The target is a carrier domain-containing protein from Frankiaceae.

Target sequence: MGFRDVYEEAVIDAFVRSLADSGAVVTPASDFFLLGGTSVLGAQLVASLRQALPVKVTIRDLFRARSAGALADVLRARAVQP

Starting binder sequence: SSVSKVRRRAKKTFFQTLFVLIELVDANPDSPVAQQAFKILRRVEKMAKSDSEAVLRRAIDISRALLKALRKELAKEQ

Predicted structure:
């Protein structure tokens, strides 16, 4: 595993917890929905990220990004330019 | 209207409800209403994939009832 910042670590942790029942291996490139994510699981994931991170997180962000790495990139950029 | 139009309405109502549920969890992470709403919406999400218009219309009805309850609960937090 390479270097991760707080955004990538938080999002990957949330993916792992959300997808725990599937036994999926989560990488930054993994697609949440192809690994068995649902909209309800996505909503729970977004809610947990809103509590863990100092930036606004929306379910639309997850739908657009699909992967943990891409979502982390969106949130990191939002933290720099509010 | 076609079954596809009813499915679109079912998905729209489902997501409206899900958005309000996220806001309720933000306001009260331990809300038992929110926890029950997640369980109900898991069922509704499955129903919204149906090819049956009757099932889709029931999904809309459940989502609308839940949305009303969630908005009422959220109002207590504000």
């Amino acid at each position: 595993m390479g270097f991760r910042d707080v955004y990538e670590e938080a999002v990957i942790d949330a993916f792992v917890r959300s997808l725990a029942d599937s036994g999926a291996v989560v990488t930054p490139a993994s697609d949440f929905f192809l690994l068995g994510g649902t909209s309800v699981l996505g909503a729970q994931l977004v809610a947990s990220l809103r509590q863990a991170l100092p930036v606004k997180v929306t379910i639309r962000d997850l739908f657009r990004a699909r992967s943990a790495g891409a979502l982390a990139d969106v949130l990191r950029a939002r933290a720099v330019q509010p | 209207s076609s079954v596809s139009k009813v499915r679109r309405r079912a998905k729209k109502t489902f997501f409206q409800t899900l958005f309000v549920l996220i806001e309720l969890v933000d306001a009260n992470p331990d809300s038992p209403v929110a926890q029950q709403a997640f369980k109900i919406l898991r069922r509704v999400e499955k129903m919204a994939k149906s090819d049956s218009e009757a099932v889709l219309r029931r999904a809309i009805d459940i989502s609308r009832a839940l949305l009303k309850a969630l908005r009422k609960e959220l109002a207590k937090e504000q």

All structures and outcomes here are a model's predictions, unverified by experiment.

Q: Is the binder mutant with E23->D and E45->D predicted to bind more tightly than the starting design?

A: No; predicted binding is far weaker. Binder E23, in helix 1, forms a salt bridge with target R50. Binder E45, in helix 2, hydrogen-bonds to target S39 and the backbone of S39 and V40. Aspartate keeps the charge but may lack the reach, and the mutant has no reliable placement.

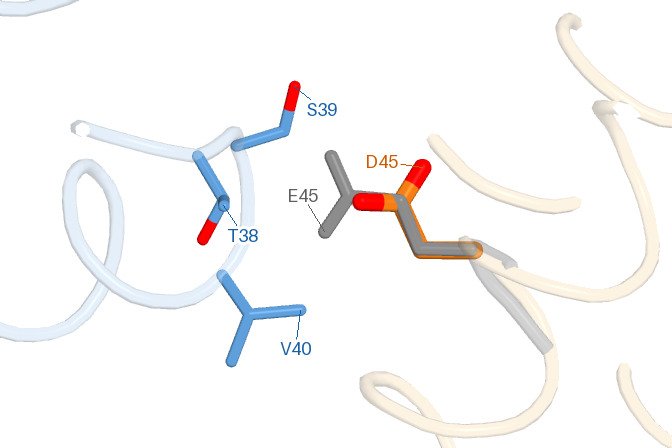
E45->D overlaid on the earlier pose, with the old side chain gray, the new one orange, and target T38, S39 and V40 blue. These views use one predicted model apiece and draw its polar contacts as dashes; the text follows the consensus of the predictions, so the two can differ.

Q: Could you tell me whether D26->N with E45->D is likely to hurt the interaction?

A: Yes, it likely hurts a great deal. Binder D26, in helix 1, rests against target R50, and asparagine removes its complementary charge. How the mutant docks is uncertain. Shortening E45 is again a suspect, though it is never tested alone.

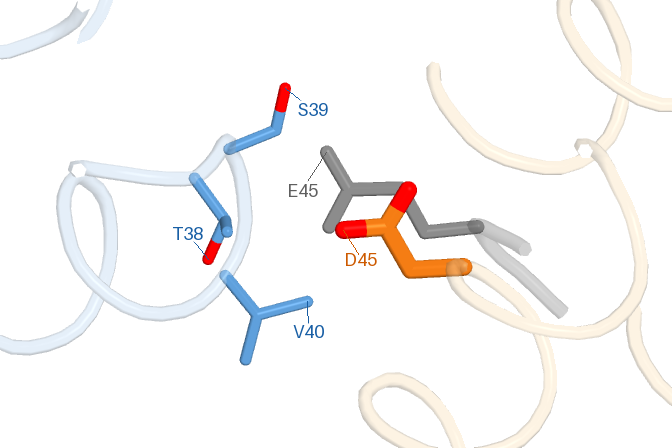
E45->D beside target T38, S39 and V40.

Q: Is predicted binding lower or higher after F14->L and D61->R?

A: Higher, and this mutant becomes the running best. In binder helix 1, F14 lies against target S39 and V40, whereas the smaller leucine only grazes V40. Position 61, in helix 3, makes no lasting contact before or after. Binder L41 now meets target V40, and binder E45 gains a hydrogen bond to target T38. Helix 2 may settle more snugly, but neither mutation can take sole credit.

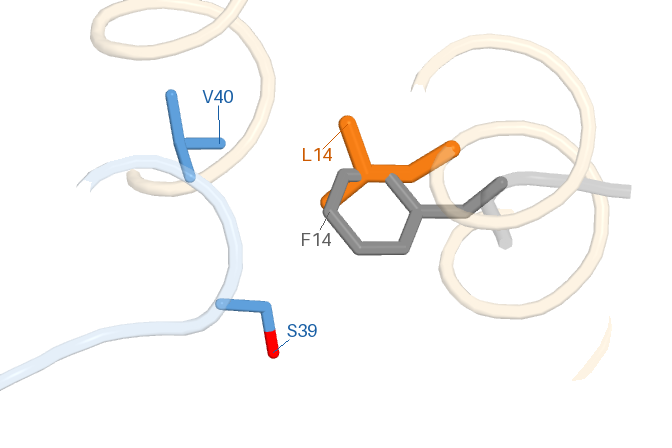
F14->L beside target S39 and V40.

Q: Does modelled binding survive F15->T and I22->Y intact?

A: No, it weakens sharply, leaving no dependable pose. In binder helix 1, F15 covers target S39 and F63, while I22 sits against target A43 and R50. Threonine probably offers too little nonpolar surface, and tyrosine may crowd its site.

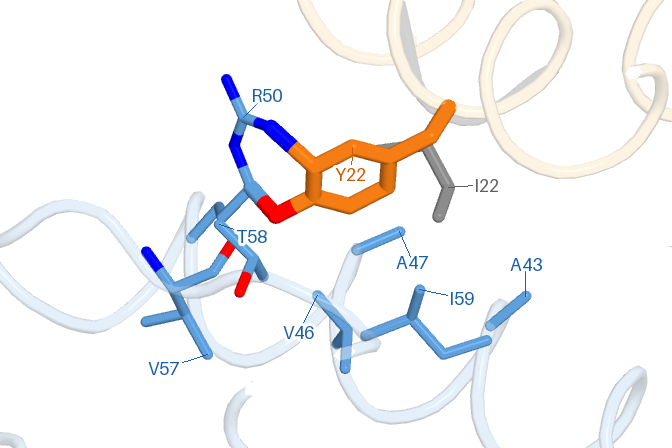
I22->Y among target residues including A43, V46, R50 and I59.

Q: Rate D26->W with E45->W: helps, hurts, or neutral?

A: Hurts badly, the model predicts. In the running best, D26 forms a salt bridge with target R50, and E45 hydrogen-bonds to target T38, S39 and V40. The mutant cannot be placed reliably, plausibly because bulky, neutral tryptophan cannot replace either carboxylate.

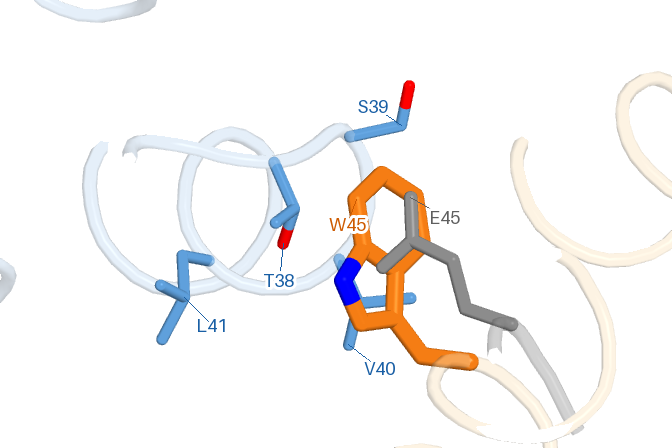
E45->W overlaid on the earlier pose, near target T38, S39, V40 and L41.

Q: Is the mutant with L14->I and F15->D expected to bind more tightly than the running best?

A: No; expected binding is much weaker, with no clear pose. Binder L14 only brushes target V40, so the likelier cause is F15->D, which puts a charge where a ring meets target F63.

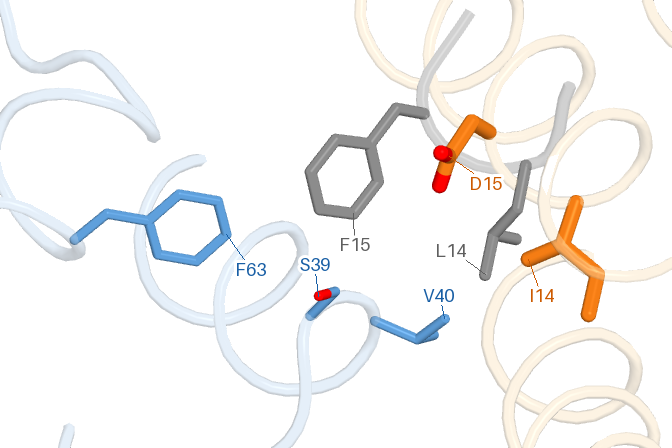
F15->D and L14->I beside target S39, V40 and F63.

Q: Are F15->M and P29->Y likely to hurt the interaction?

A: Yes, severely, and the predicted placement becomes uncertain. Methionine is nonpolar but offers target F63 no ring. Binder P29, in a loop, touches target Q51, and losing its rigidity may also matter.

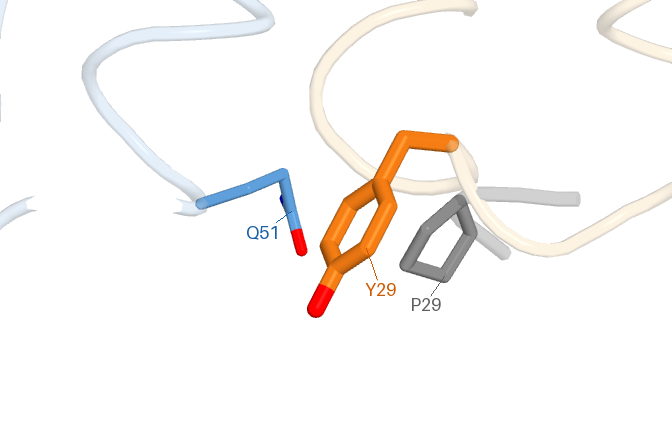
P29->Y overlaid on the earlier pose, near target Q51.

Q: Is computed binding lower or higher after F19->W and P29->L?

A: Far lower, with no trustworthy pose. F19, in helix 1, has no consistent target contact in the running best, so contacts explain little there. Tryptophan may be too large, or the binder loop beside target Q51 may need proline.

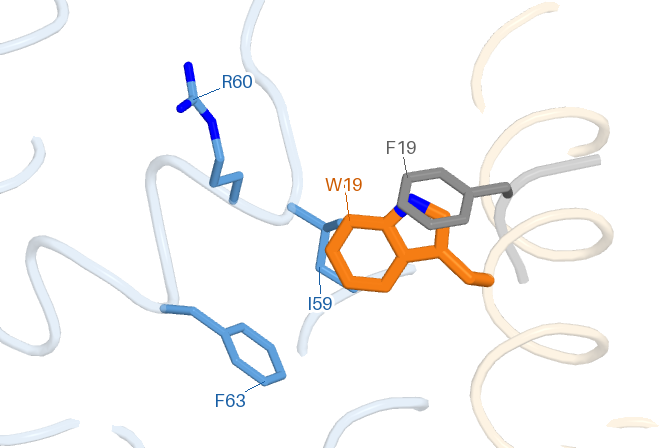
F19->W overlaid on the earlier pose, near target I59, R60 and F63.

Q: Does predicted binding survive L14->V and E45->N intact?

A: No, it weakens greatly, and the new contacts are unclear. Valine alters only a marginal contact with target V40. Asparagine can hydrogen-bond, but being shorter than glutamate and uncharged, it probably suits the target backbone poorly.

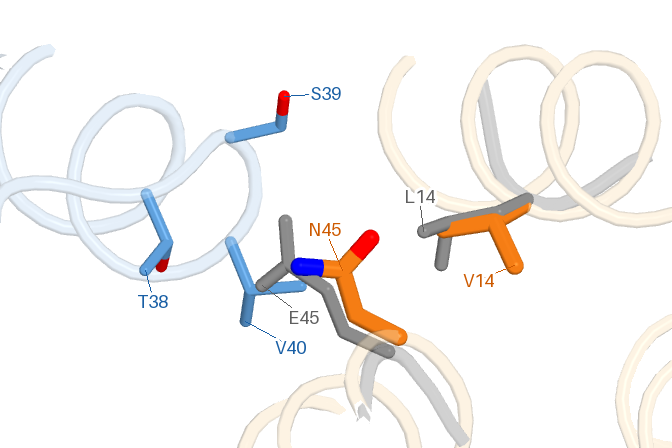
E45->N and L14->V overlaid on the earlier pose, near target T38, S39 and V40.

Q: Rate the predicted effect of V25->T with E45->R: helps, hurts, or neutral?

A: Hurts, by a wide margin. In binder helix 1, threonine keeps valine's contact with target A47. Arginine still lies against target T38 and V40, but glutamate's hydrogen bonds vanish, as does the salt bridge from binder D26 to target R50. This suggests that merely filling the site is not enough.

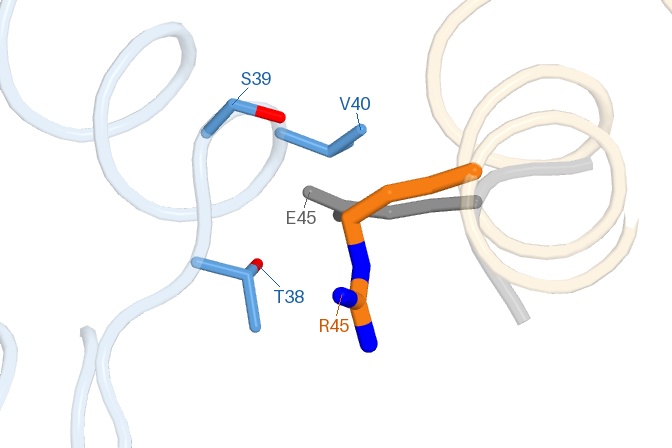
E45->R beside target T38, S39 and V40.

Q: With F15->L and L18->W, is the binder predicted to hold more tightly than the running best?

A: No; its predicted hold is far weaker and its position unresolved. Binder L18, in helix 1, nestles against target S39, V40 and A43, where tryptophan may not fit. F15->L also removes the ring beside target F63.

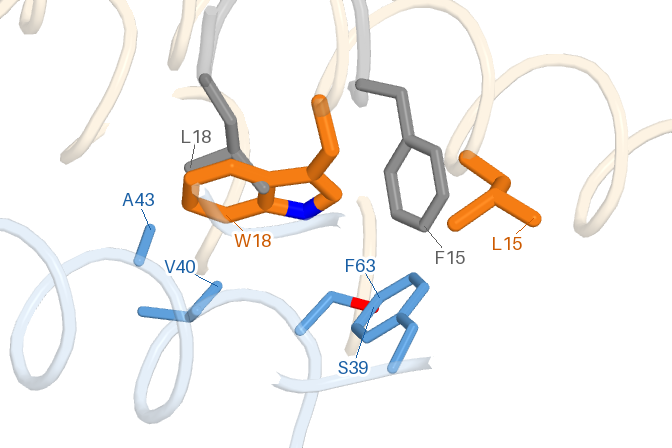
L18->W and F15->L beside target S39, V40, A43 and F63.

Q: Could you say whether L14->N with F38->Y is likely to hurt the interaction?

A: Yes, it likely does serious harm, and no convincing pose emerges. Binder F38, in helix 2, lies on target A43 and Q44, where an added hydroxyl may be hard to accommodate. Asparagine also brings polarity near nonpolar target V40.

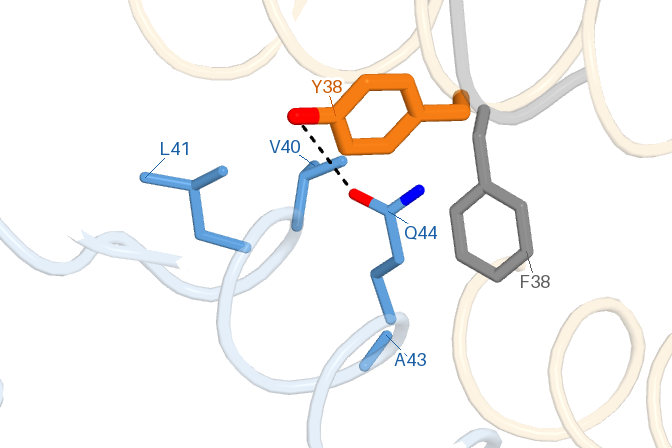
F38->Y beside target V40, L41, A43 and Q44.

Q: Is modelled binding lower or higher after V25->M and F38->N?

A: Much lower, and the docking is uncertain. Methionine may be too long for valine's place against target A47, while small, polar asparagine probably cannot cover target A43 and Q44 as phenylalanine does.

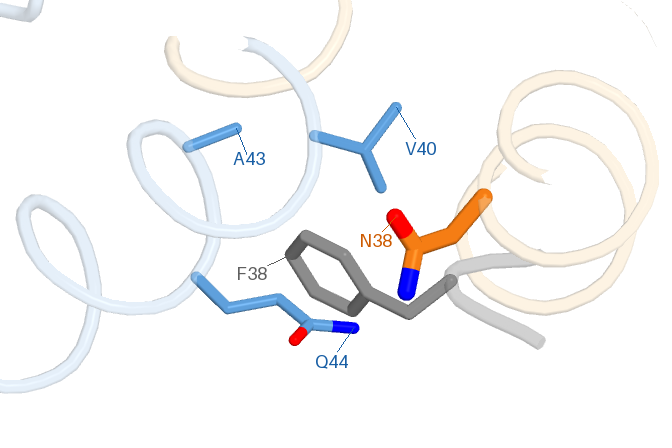
F38->N beside target V40, A43 and Q44.

Q: Does computed binding survive L14->M and F38->G intact?

A: No, it falls steeply, with no settled pose. Methionine keeps binder position 14 nonpolar. Glycine seems the costlier change, since it removes the ring facing target A43 and Q44 and may loosen binder helix 2.

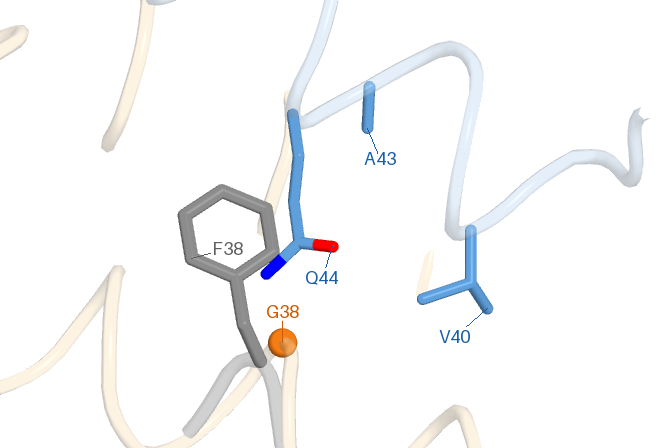
F38->G beside target V40, A43 and Q44.

Q: Rate R42->L with E45->V: helps, hurts, or neutral?

A: Hurts heavily, by prediction. Binder R42, in helix 2, touches target V40 and hydrogen-bonds to target Q44. Neither new side chain can form hydrogen bonds, which may explain why the mutant finds no reliable position.

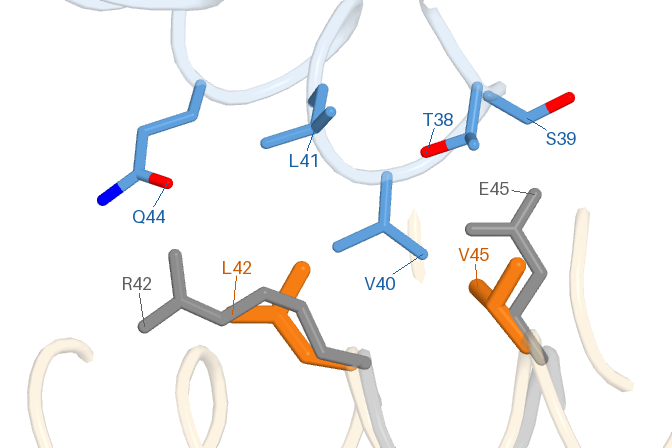
E45->V and R42->L overlaid on the earlier pose, near target T38, S39, V40 and Q44.

Q: Is the mutant with S2->L and R42->H predicted to bind more tightly than the running best?

A: Yes, predicted binding is tighter, and both mutations are kept. Binder position 2, in helix 1, has no stable target contact either way. Histidine preserves arginine's contact with target V40 and hydrogen bond to Q44, and also meets target L41. Its compact polar ring may fit better, though S2->L could contribute indirectly.

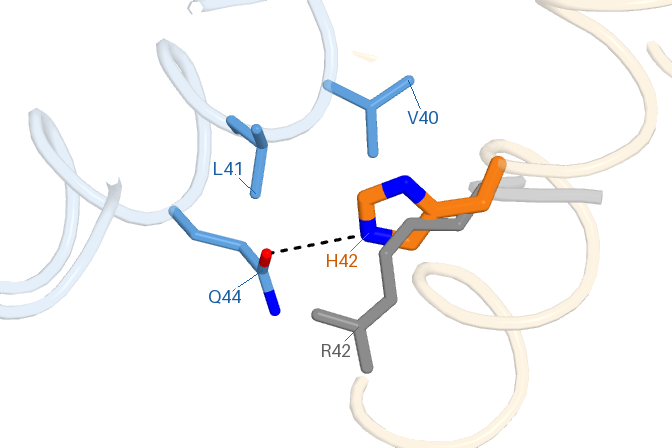
R42->H beside target V40, L41 and Q44.

The best design overall carries S2->L, F14->L, R42->H and D61->R. It is predicted to be far better than the start, with a confidently modelled interface.

Final binder sequence: SLVSKVRRRAKKTLFQTLFVLIELVDANPDSPVAQQAFKILHRVEKMAKSDSEAVLRRAIRISRALLKALRKELAKEQ

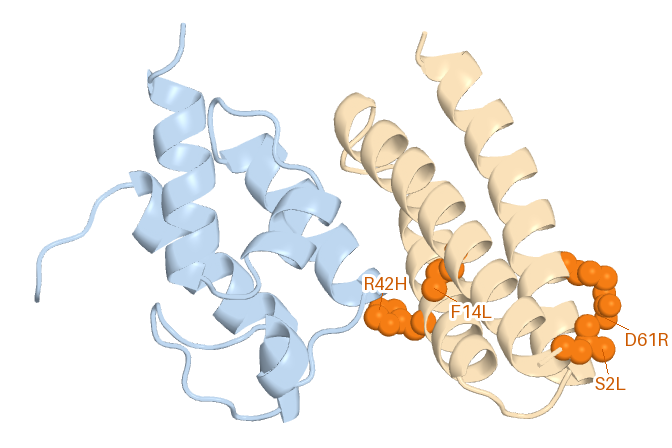
The final complex, with the target pale blue, the binder pale orange, and side chains that differ from the start as orange spheres.

Against this target, the predictions favor a nonpolar binder face flanked by polar anchors. Binder F15 meets target F63, while binder L18, I22, V25, F38 and L41 cover the target helix around V40, A43 and A47. Binder P29 rests on target Q51.

At one end, glutamate at binder position 45 hydrogen-bonds to target T38, S39 and V40, where the start of a helix should welcome a negative charge. Nearby, binder H42 combines packing with a hydrogen bond to target Q44. At the other end, acidic binder E23 and D26 pair with target R50.

Because the mutations come in pairs, single-position preferences remain inferences. Still, the predictions favor keeping these acids, the loop proline and both interface phenylalanines, and avoiding bulky rings at binder positions 18 and 22 or any replacement of E45.